Interviewer: How does a nanobody grip helices and loops where greasy side chains sit among charged and polar ones? That is the problem posed by this site on a bacterial HTH cro/C1-type domain-containing protein.

The target sequence: MHLKKIIQLVKDRRESLQVTQEALAELSGVGLRTLKQFESGKGNPTLSTVQHIADALGMEVTLTIKDLRTDQ

The starting nanobody: QVQLQESGGGLVAAGGSLRLSCAASGNLAAFYAMGWYRQAPGKERELVASITIWRDTNYADSVKGRFTISRDNAKNTVYLAMASLKPEDTAVYYCAAASFGGARRDRVSESSYQYWGQGTQVTVSS

In silico complex, binder last:
């Protein structure tokens, strides 16, 4: 999954919950500037940053093992 | 500072309806969870309903099907619609809010709430 897709999923979730960026920064403990950069696609977020944002929105960041039978 | 202001309490006949509101003001932009607790004279304070910022709800068995909790995240406001009221619903109703819910976000207990309102009296006459 591209970082751009992750950003869009986060933005969509935040907006559907009617949560402002300011509120998400408070809930996640991520700085407001960092969150704005993340959502604009201009940041280089750490995995920890993405996890904190996801947790605050009731989302989970996971890894899955590829199924080599069905992969490209 | 965070302050919670309840409104909508009062006296109502059995079978009637009330709608409680609680608006949060202060320096926090959002709350992980908001809820309503109640305490009748001589009884322990008990959960009535809670709602997370993700709109997951929880209700006491005694109010399921009669009460509905909702929230407006843009206004930092929580509501409790109370229908089919009974004399045993008579109590002081407290609004509560939690700014962060620890490691198990699906297990919000009374001790998770850092902010409490002054309470509003609901009296249901027979």
């Amino acid at each position: 999954m591209h970082l751009k897709k992750i950003i869009q999923l986060v933005k969509d979730r935040r907006e559907s919950l009617q949560v402002t960026q300011e509120a998400l920064a408070e809930l996640s403990g991520v700085g407001l500037r960092t969150l704005k950069q993340f959502e604009s696609g201009k940041g280089n977020p750490t995995l920890s940053t993405v996890q904190h944002i996801a947790d605050a929105l009731g989302m989970e960041v996971t890894l899955t093992i590829k199924d080599l039978r069905t992969d490209q | 500072q965070v302050q919670l202001q309840e409104s909508g309490g009062g006296l109502v006949a059995a079978g009637g309806s009330l709608r409680l509101s609680c608006a949060a003001s202060g320096n926090l932009a959002a709350f992980y969870a908001m809820g309503w607790y109640r305490q009748a004279p001589g009884k322990e304070r008990e959960l009535v309903a809670s709602i997370t910022i993700w709109r997951d709800t929880n209700y006491a068995d005694s109010v399921k099907g009669r009460f509905t909790i909702s929230r407006d995240n843009a206004k930092n406001t929580v509501y409790l619609a109370m229908a089919s009221l009974k004399p045993e619903d008579t109590a002081v109703y407290y609004c509560a809010a939690a700014s962060f819910g620890g490691a198990r976000r699906d297990r919000v207990s009374e001790s998770s709430y850092q902010y409490w309102g002054q309470g509003t009296q609901v009296t249901v006459s027979s």

Designer: It has to cover nonpolar surface while giving buried polar groups new partners to replace water. Numbering each chain sequentially, binder A29 and A30 in CDR1 start against target A23, E26 and L27. In CDR2, binder I53 meets target V19, W54 covers target A56, L57 and G58, and R55 hydrogen-bonds to target Q18. Binder R105 in CDR3 forms a salt bridge with target D55. All structures and binding effects here are computed, not measured.

Interviewer: What happens with I to Y at position 53 and F to Y at position 100?

Designer: The pair is expected to reduce affinity. Binder I53 lies against target V19 and F100, in CDR3, grazes target L27, but the variant cannot be placed reliably, so the cause is unclear. We keep the start as the working design.

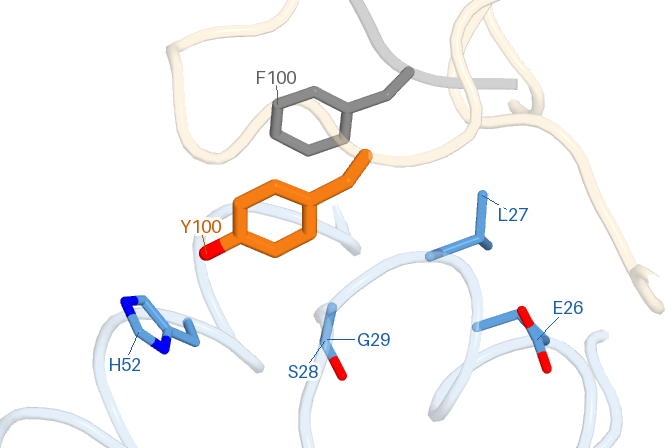
F to Y at position 100 near target E26 and L27, with the old side chain gray, the new orange and target residues blue. The close-ups each come from a single predicted structure, whose polar contacts are dashed; the text follows the consensus of the predictions, so the two can differ.

Interviewer: And A to D at position 30 with Y to F at position 32, both in CDR1?

Designer: Again the prediction is reduced affinity, with no trustworthy placement. Binder A30 touches target A23 and L27, while Y32 only brushes L27. A charge may suit that nonpolar patch poorly, though neither mutation is isolated. Both are dropped.

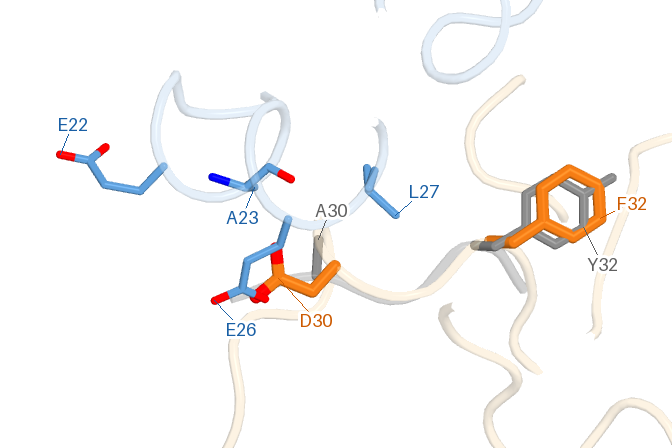
The mutations at positions 30 and 32, laid onto the earlier pose, near target A23, E26 and L27.

Interviewer: What about L to Y at position 28?

Designer: Affinity is expected to stay about the same. This CDR1 leucine skims target E26, and tyrosine finds no lasting partner. Binder R55 gains contacts with target S16 and L17, to no evident benefit, so leucine stays.

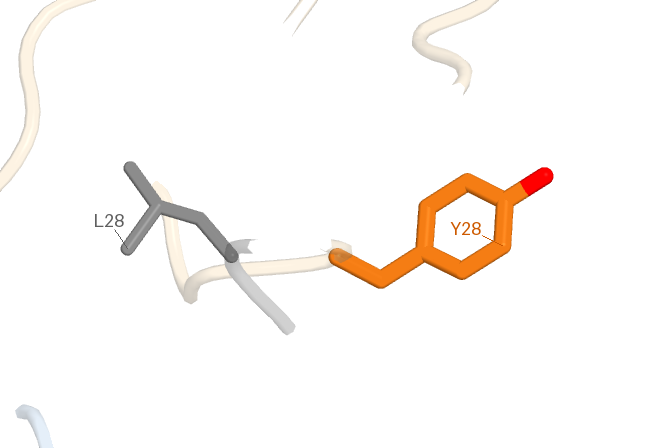
L to Y at position 28, with the old binder laid onto the new pose and no target residue close enough to draw.

Interviewer: Suppose it is L to I at position 28, with F to P at position 100?

Designer: That is expected to enhance affinity, and both are kept. Binder I28 is as marginal to target E26 as leucine, whereas P100 settles onto target L27, which phenylalanine only grazes. Proline's compact, rigid ring plausibly fits better, though the mutations come together.

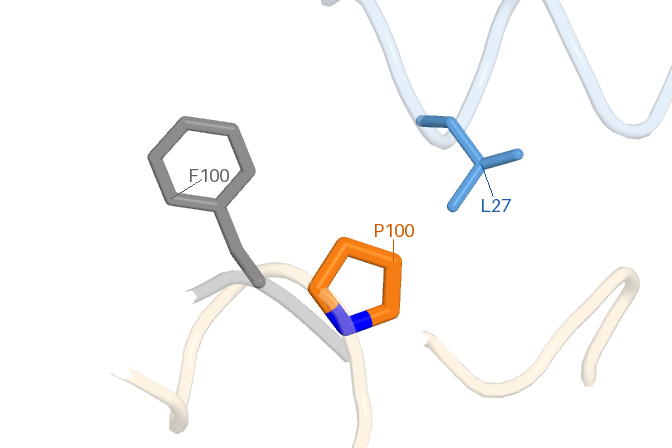
F to P at position 100 beside target L27.

Interviewer: Next, A to S at position 29 and I to V at position 53?

Designer: Enhanced affinity is predicted, so both join the working design. Binder S29 keeps alanine's contact with target A23 and backbone hydrogen bond to E26, and its hydroxyl offers E26 another bond. Binder I53, by now touching target V19 and L27, keeps only L27 as valine. Binder P100 also reaches target E26.

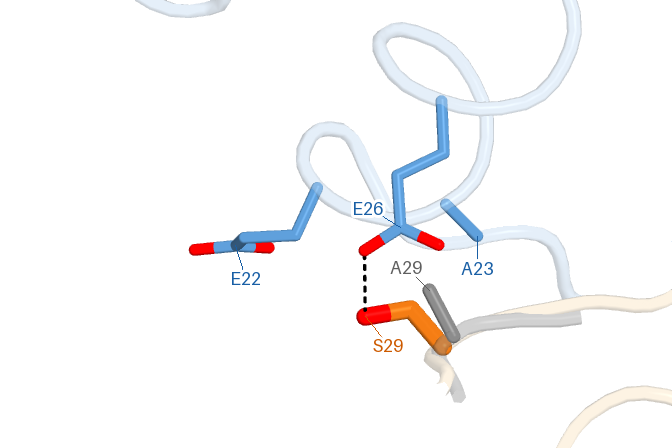
A to S at position 29 near target E22, A23 and E26.

Interviewer: How do I to Y at position 28 and A to V at position 30 fare?

Designer: They are expected to leave affinity essentially unchanged, and neither is adopted. Binder Y28 stays at the fringe of target E26, and V30 touches target A23 and L27 as alanine does.

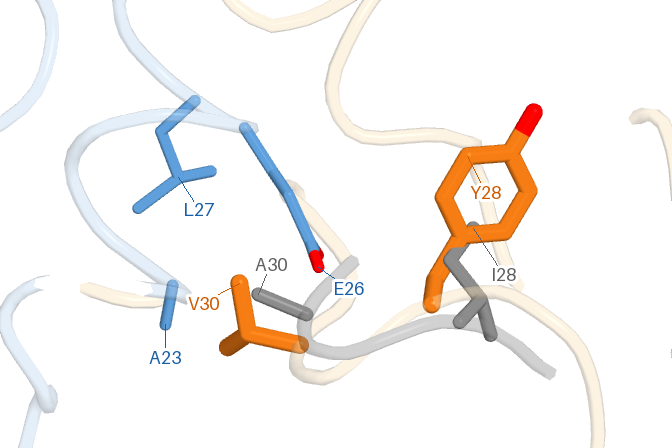
The mutations at positions 28 and 30 near target A23, E26 and L27.

Interviewer: And A to V at position 30 with Y to F at position 32?

Designer: This round is expected to enhance affinity greatly, and both carry forward. Binder V30 still meets target A23 and L27, while F32 loses tyrosine's faint touch on L27. The contacts do not explain the gain. Each mutation has appeared with another partner without benefit, so the combination may matter.

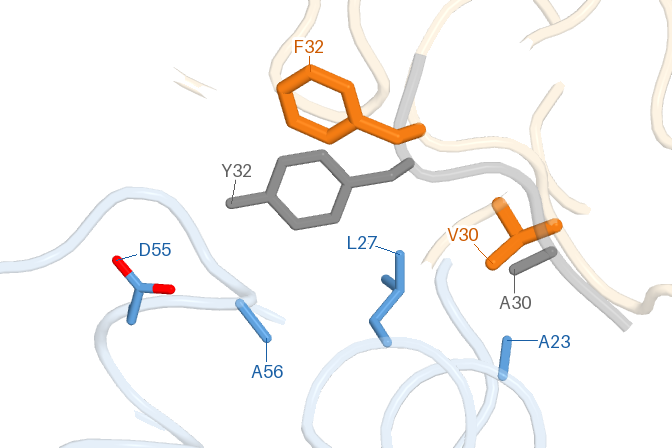
The mutations at positions 30 and 32 with target A23, L27, D55 and A56.

Interviewer: What of R to Y at position 55 and D to R at position 106?

Designer: Together they are expected to enhance affinity, and both stay. Binder Y55 keeps arginine's hydrogen bonds to target Q18 and the L17 backbone, and still leans on L17, but loses the bond to the S16 backbone. CDR3 position 106 has no stable partner either way, and binder R105 lets go of target L27 and D55. With contacts lost, the gain has no obvious explanation.

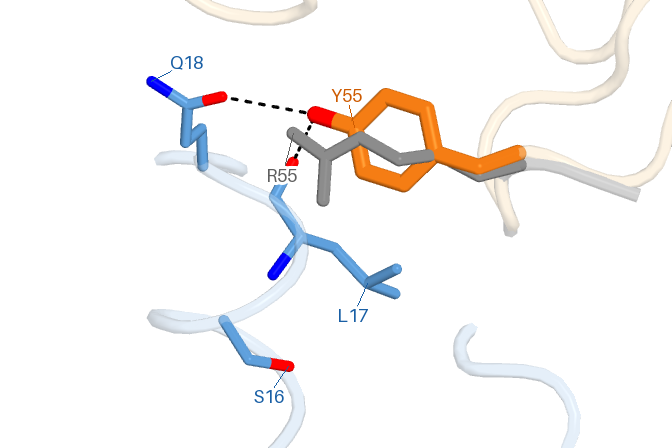
R to Y at position 55 beside target S16, L17 and Q18.

Interviewer: Then S to A at position 29 with Q to D at position 114?

Designer: Predicted affinity is reduced, so the working design stands. Binder A29 shifts to target V19, giving up serine's hold on A23 and both bonds to E26. CDR3 position 114 stays out of contact, which makes the missing hydroxyl the likelier cause.

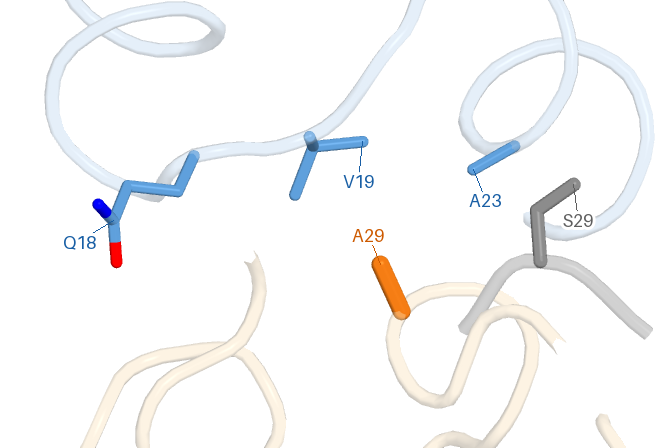
S to A at position 29, with the old binder laid onto the new pose, near target Q18, V19 and A23.

Interviewer: What does R to H at position 104 do alone?

Designer: It is expected to enhance affinity and is retained. In the working design, this CDR3 arginine bonds to the target's L27 backbone, touches A56 and forms a salt bridge with D55. Histidine keeps the first two and hydrogen-bonds to D55 instead, while binder F32 comes to rest on target L27. A shorter polar side chain may allow a closer fit.

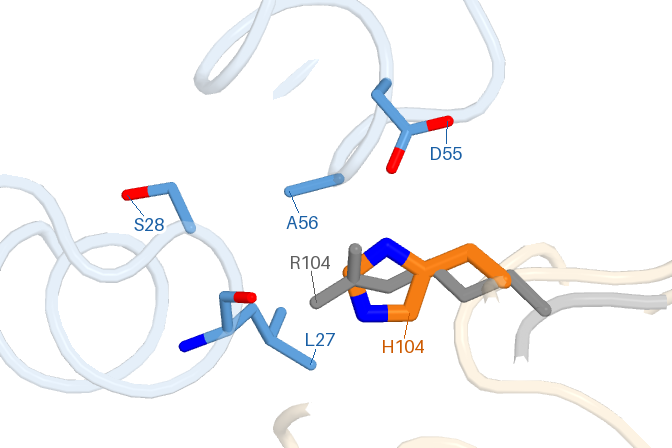
R to H at position 104 among target L27, D55 and A56.

Interviewer: How about Y to L at position 55 and H to I at position 104?

Designer: Those are expected to reduce affinity and are set aside. Neither new side chain can hydrogen-bond. Binder L55 keeps only its nonpolar contact with target L17, and I104 merely brushes target L27, D55 and A56. Binder F32 and V53 also leave target L27. A new backbone bond between binder A74 and target Q18 apparently cannot compensate.

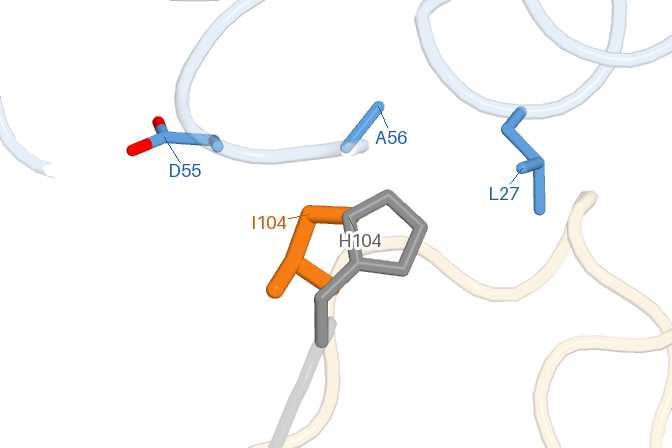
H to I at position 104 near target L27, D55 and A56.

Interviewer: And P to I at position 100?

Designer: A large reduction in affinity is expected, so proline remains. Isoleucine loses proline's contacts with target E26 and L27, and binder F32, V53 and H104 lose their grip on L27 too. Proline may shape the loop so that its neighbours fit.

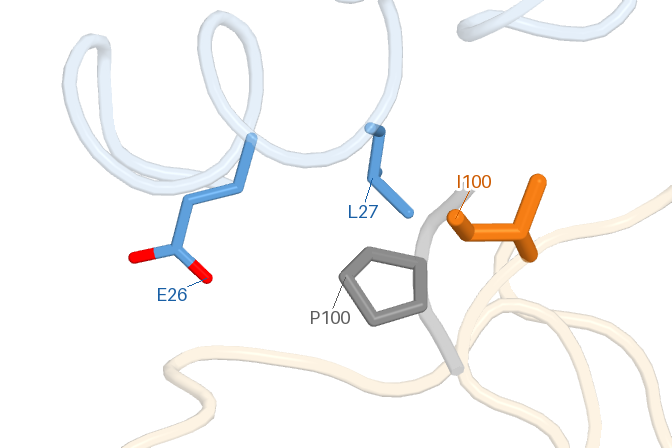
P to I at position 100 near target E26 and L27.

Interviewer: What follows from V to I at position 30 and F to L at position 32?

Designer: They are expected to reduce affinity sharply, and we keep neither. Binder I30 holds target A23 but trades L27 for E26, L32 scarcely reaches L27, and S29 slides off target A23 and E26 toward V19. CDR1 seems sensitive to shape even when its chemistry stays nonpolar.

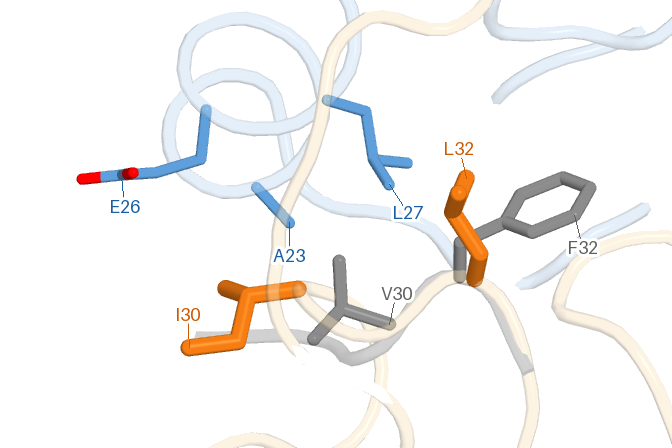
The mutations at positions 30 and 32 near target A23, E26 and L27.

Interviewer: Take S to A at position 29 with Y to K at position 55.

Designer: Here the model expects reduced affinity, and both are discarded. Binder A29 keeps target A23 and the backbone bond to E26, but lacks serine's extra bond. Binder K55 still bonds to target Q18 but abandons L17. Either loss could be responsible.

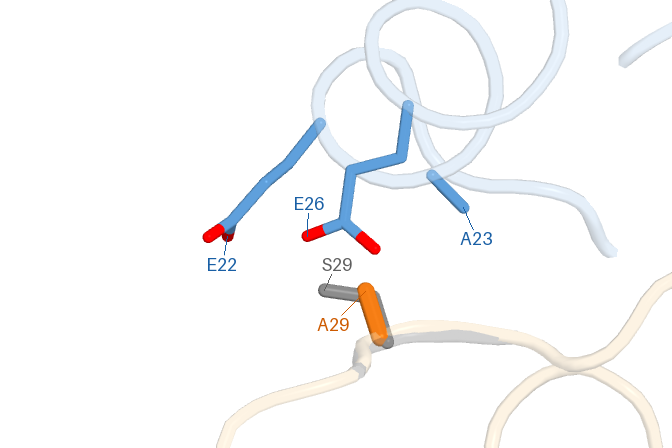
S to A at position 29 beside target E22, A23 and E26.

Interviewer: What about P to Y at position 100?

Designer: Tyrosine is expected to reduce affinity, so it is not kept. It lacks proline's hold on target E26 and L27, and binder H104 detaches from target L27, D55 and A56. This again suggests that proline supports the surrounding loop.

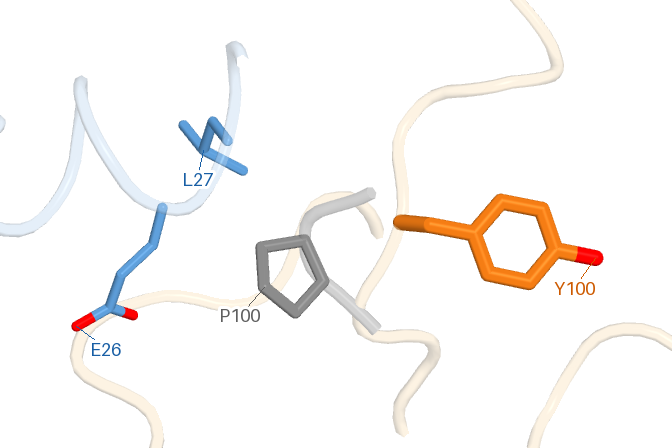
P to Y at position 100 near target E26 and L27.

Interviewer: And V to T at position 53 with G to L at position 101?

Designer: Affinity is expected to be greatly reduced, leaving the working design as it is. Binder T53 turns valine's firm contact with target L27 into glancing ones, and L101 in CDR3 loses glycine's light touch on target E26 and L27. Binder W54 also loses its bond to the target's A56 backbone. A hydroxyl against nonpolar surface or bulk in a tight loop could each be to blame.

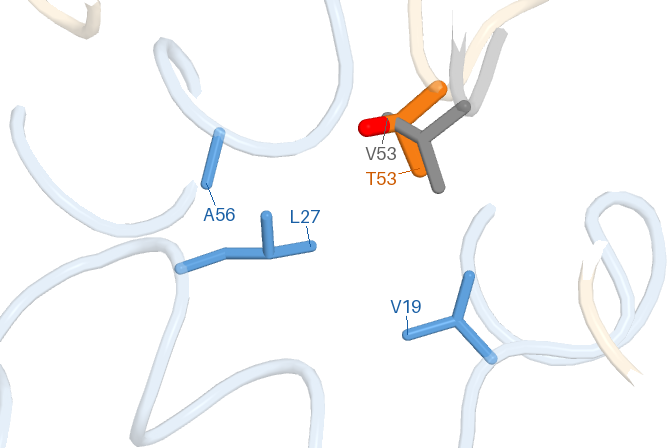
V to T at position 53 near target V19, L27 and A56.

Interviewer: Which design comes out best overall?

Designer: The one completed by H104, which also carries I28, S29, V30, F32, V53, Y55, P100 and R106. It is expected to enhance affinity greatly over the start, and its interface is modelled with confidence.

Its sequence: QVQLQESGGGLVAAGGSLRLSCAASGNISVFFAMGWYRQAPGKERELVASITVWYDTNYADSVKGRFTISRDNAKNTVYLAMASLKPEDTAVYYCAAASPGGAHRRRVSESSYQYWGQGTQVTVSS

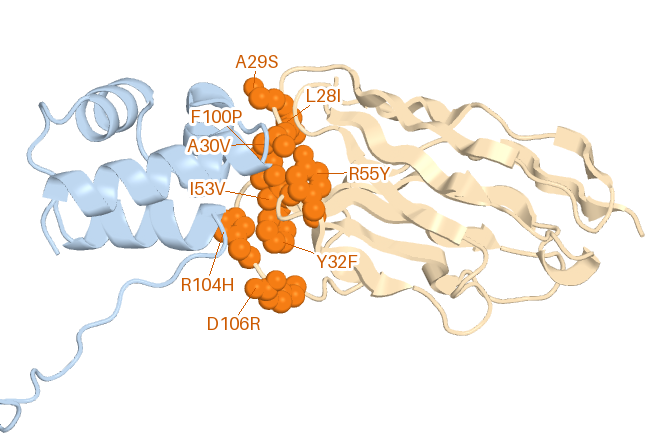
The final complex, with the target pale blue, the binder pale orange and side chains that differ from the start as orange spheres.

Interviewer: So what does this target want from a binder?

Designer: The predictions favor a snug nonpolar cluster around target L27, made of binder V30, F32, V53 and P100, with proline the best supported individually. Around it they favor side chains that both pack and hydrogen-bond: binder S29 at target A23 and E26, Y55 at target L17 and Q18, and H104 at target D55, A56 and the L27 backbone. Binder W54 and framework N73, never varied, hold the target's A56 to G58 and L17 to Q18 stretches, while binder position 28 seems to matter little.

They argue against replacing the binder's P100 with larger residues. With less certainty, since those mutations come in pairs, they also argue against putting polar groups into the cluster, reshaping it, or removing the hydrogen-bonding groups at binder positions 29, 55 and 104.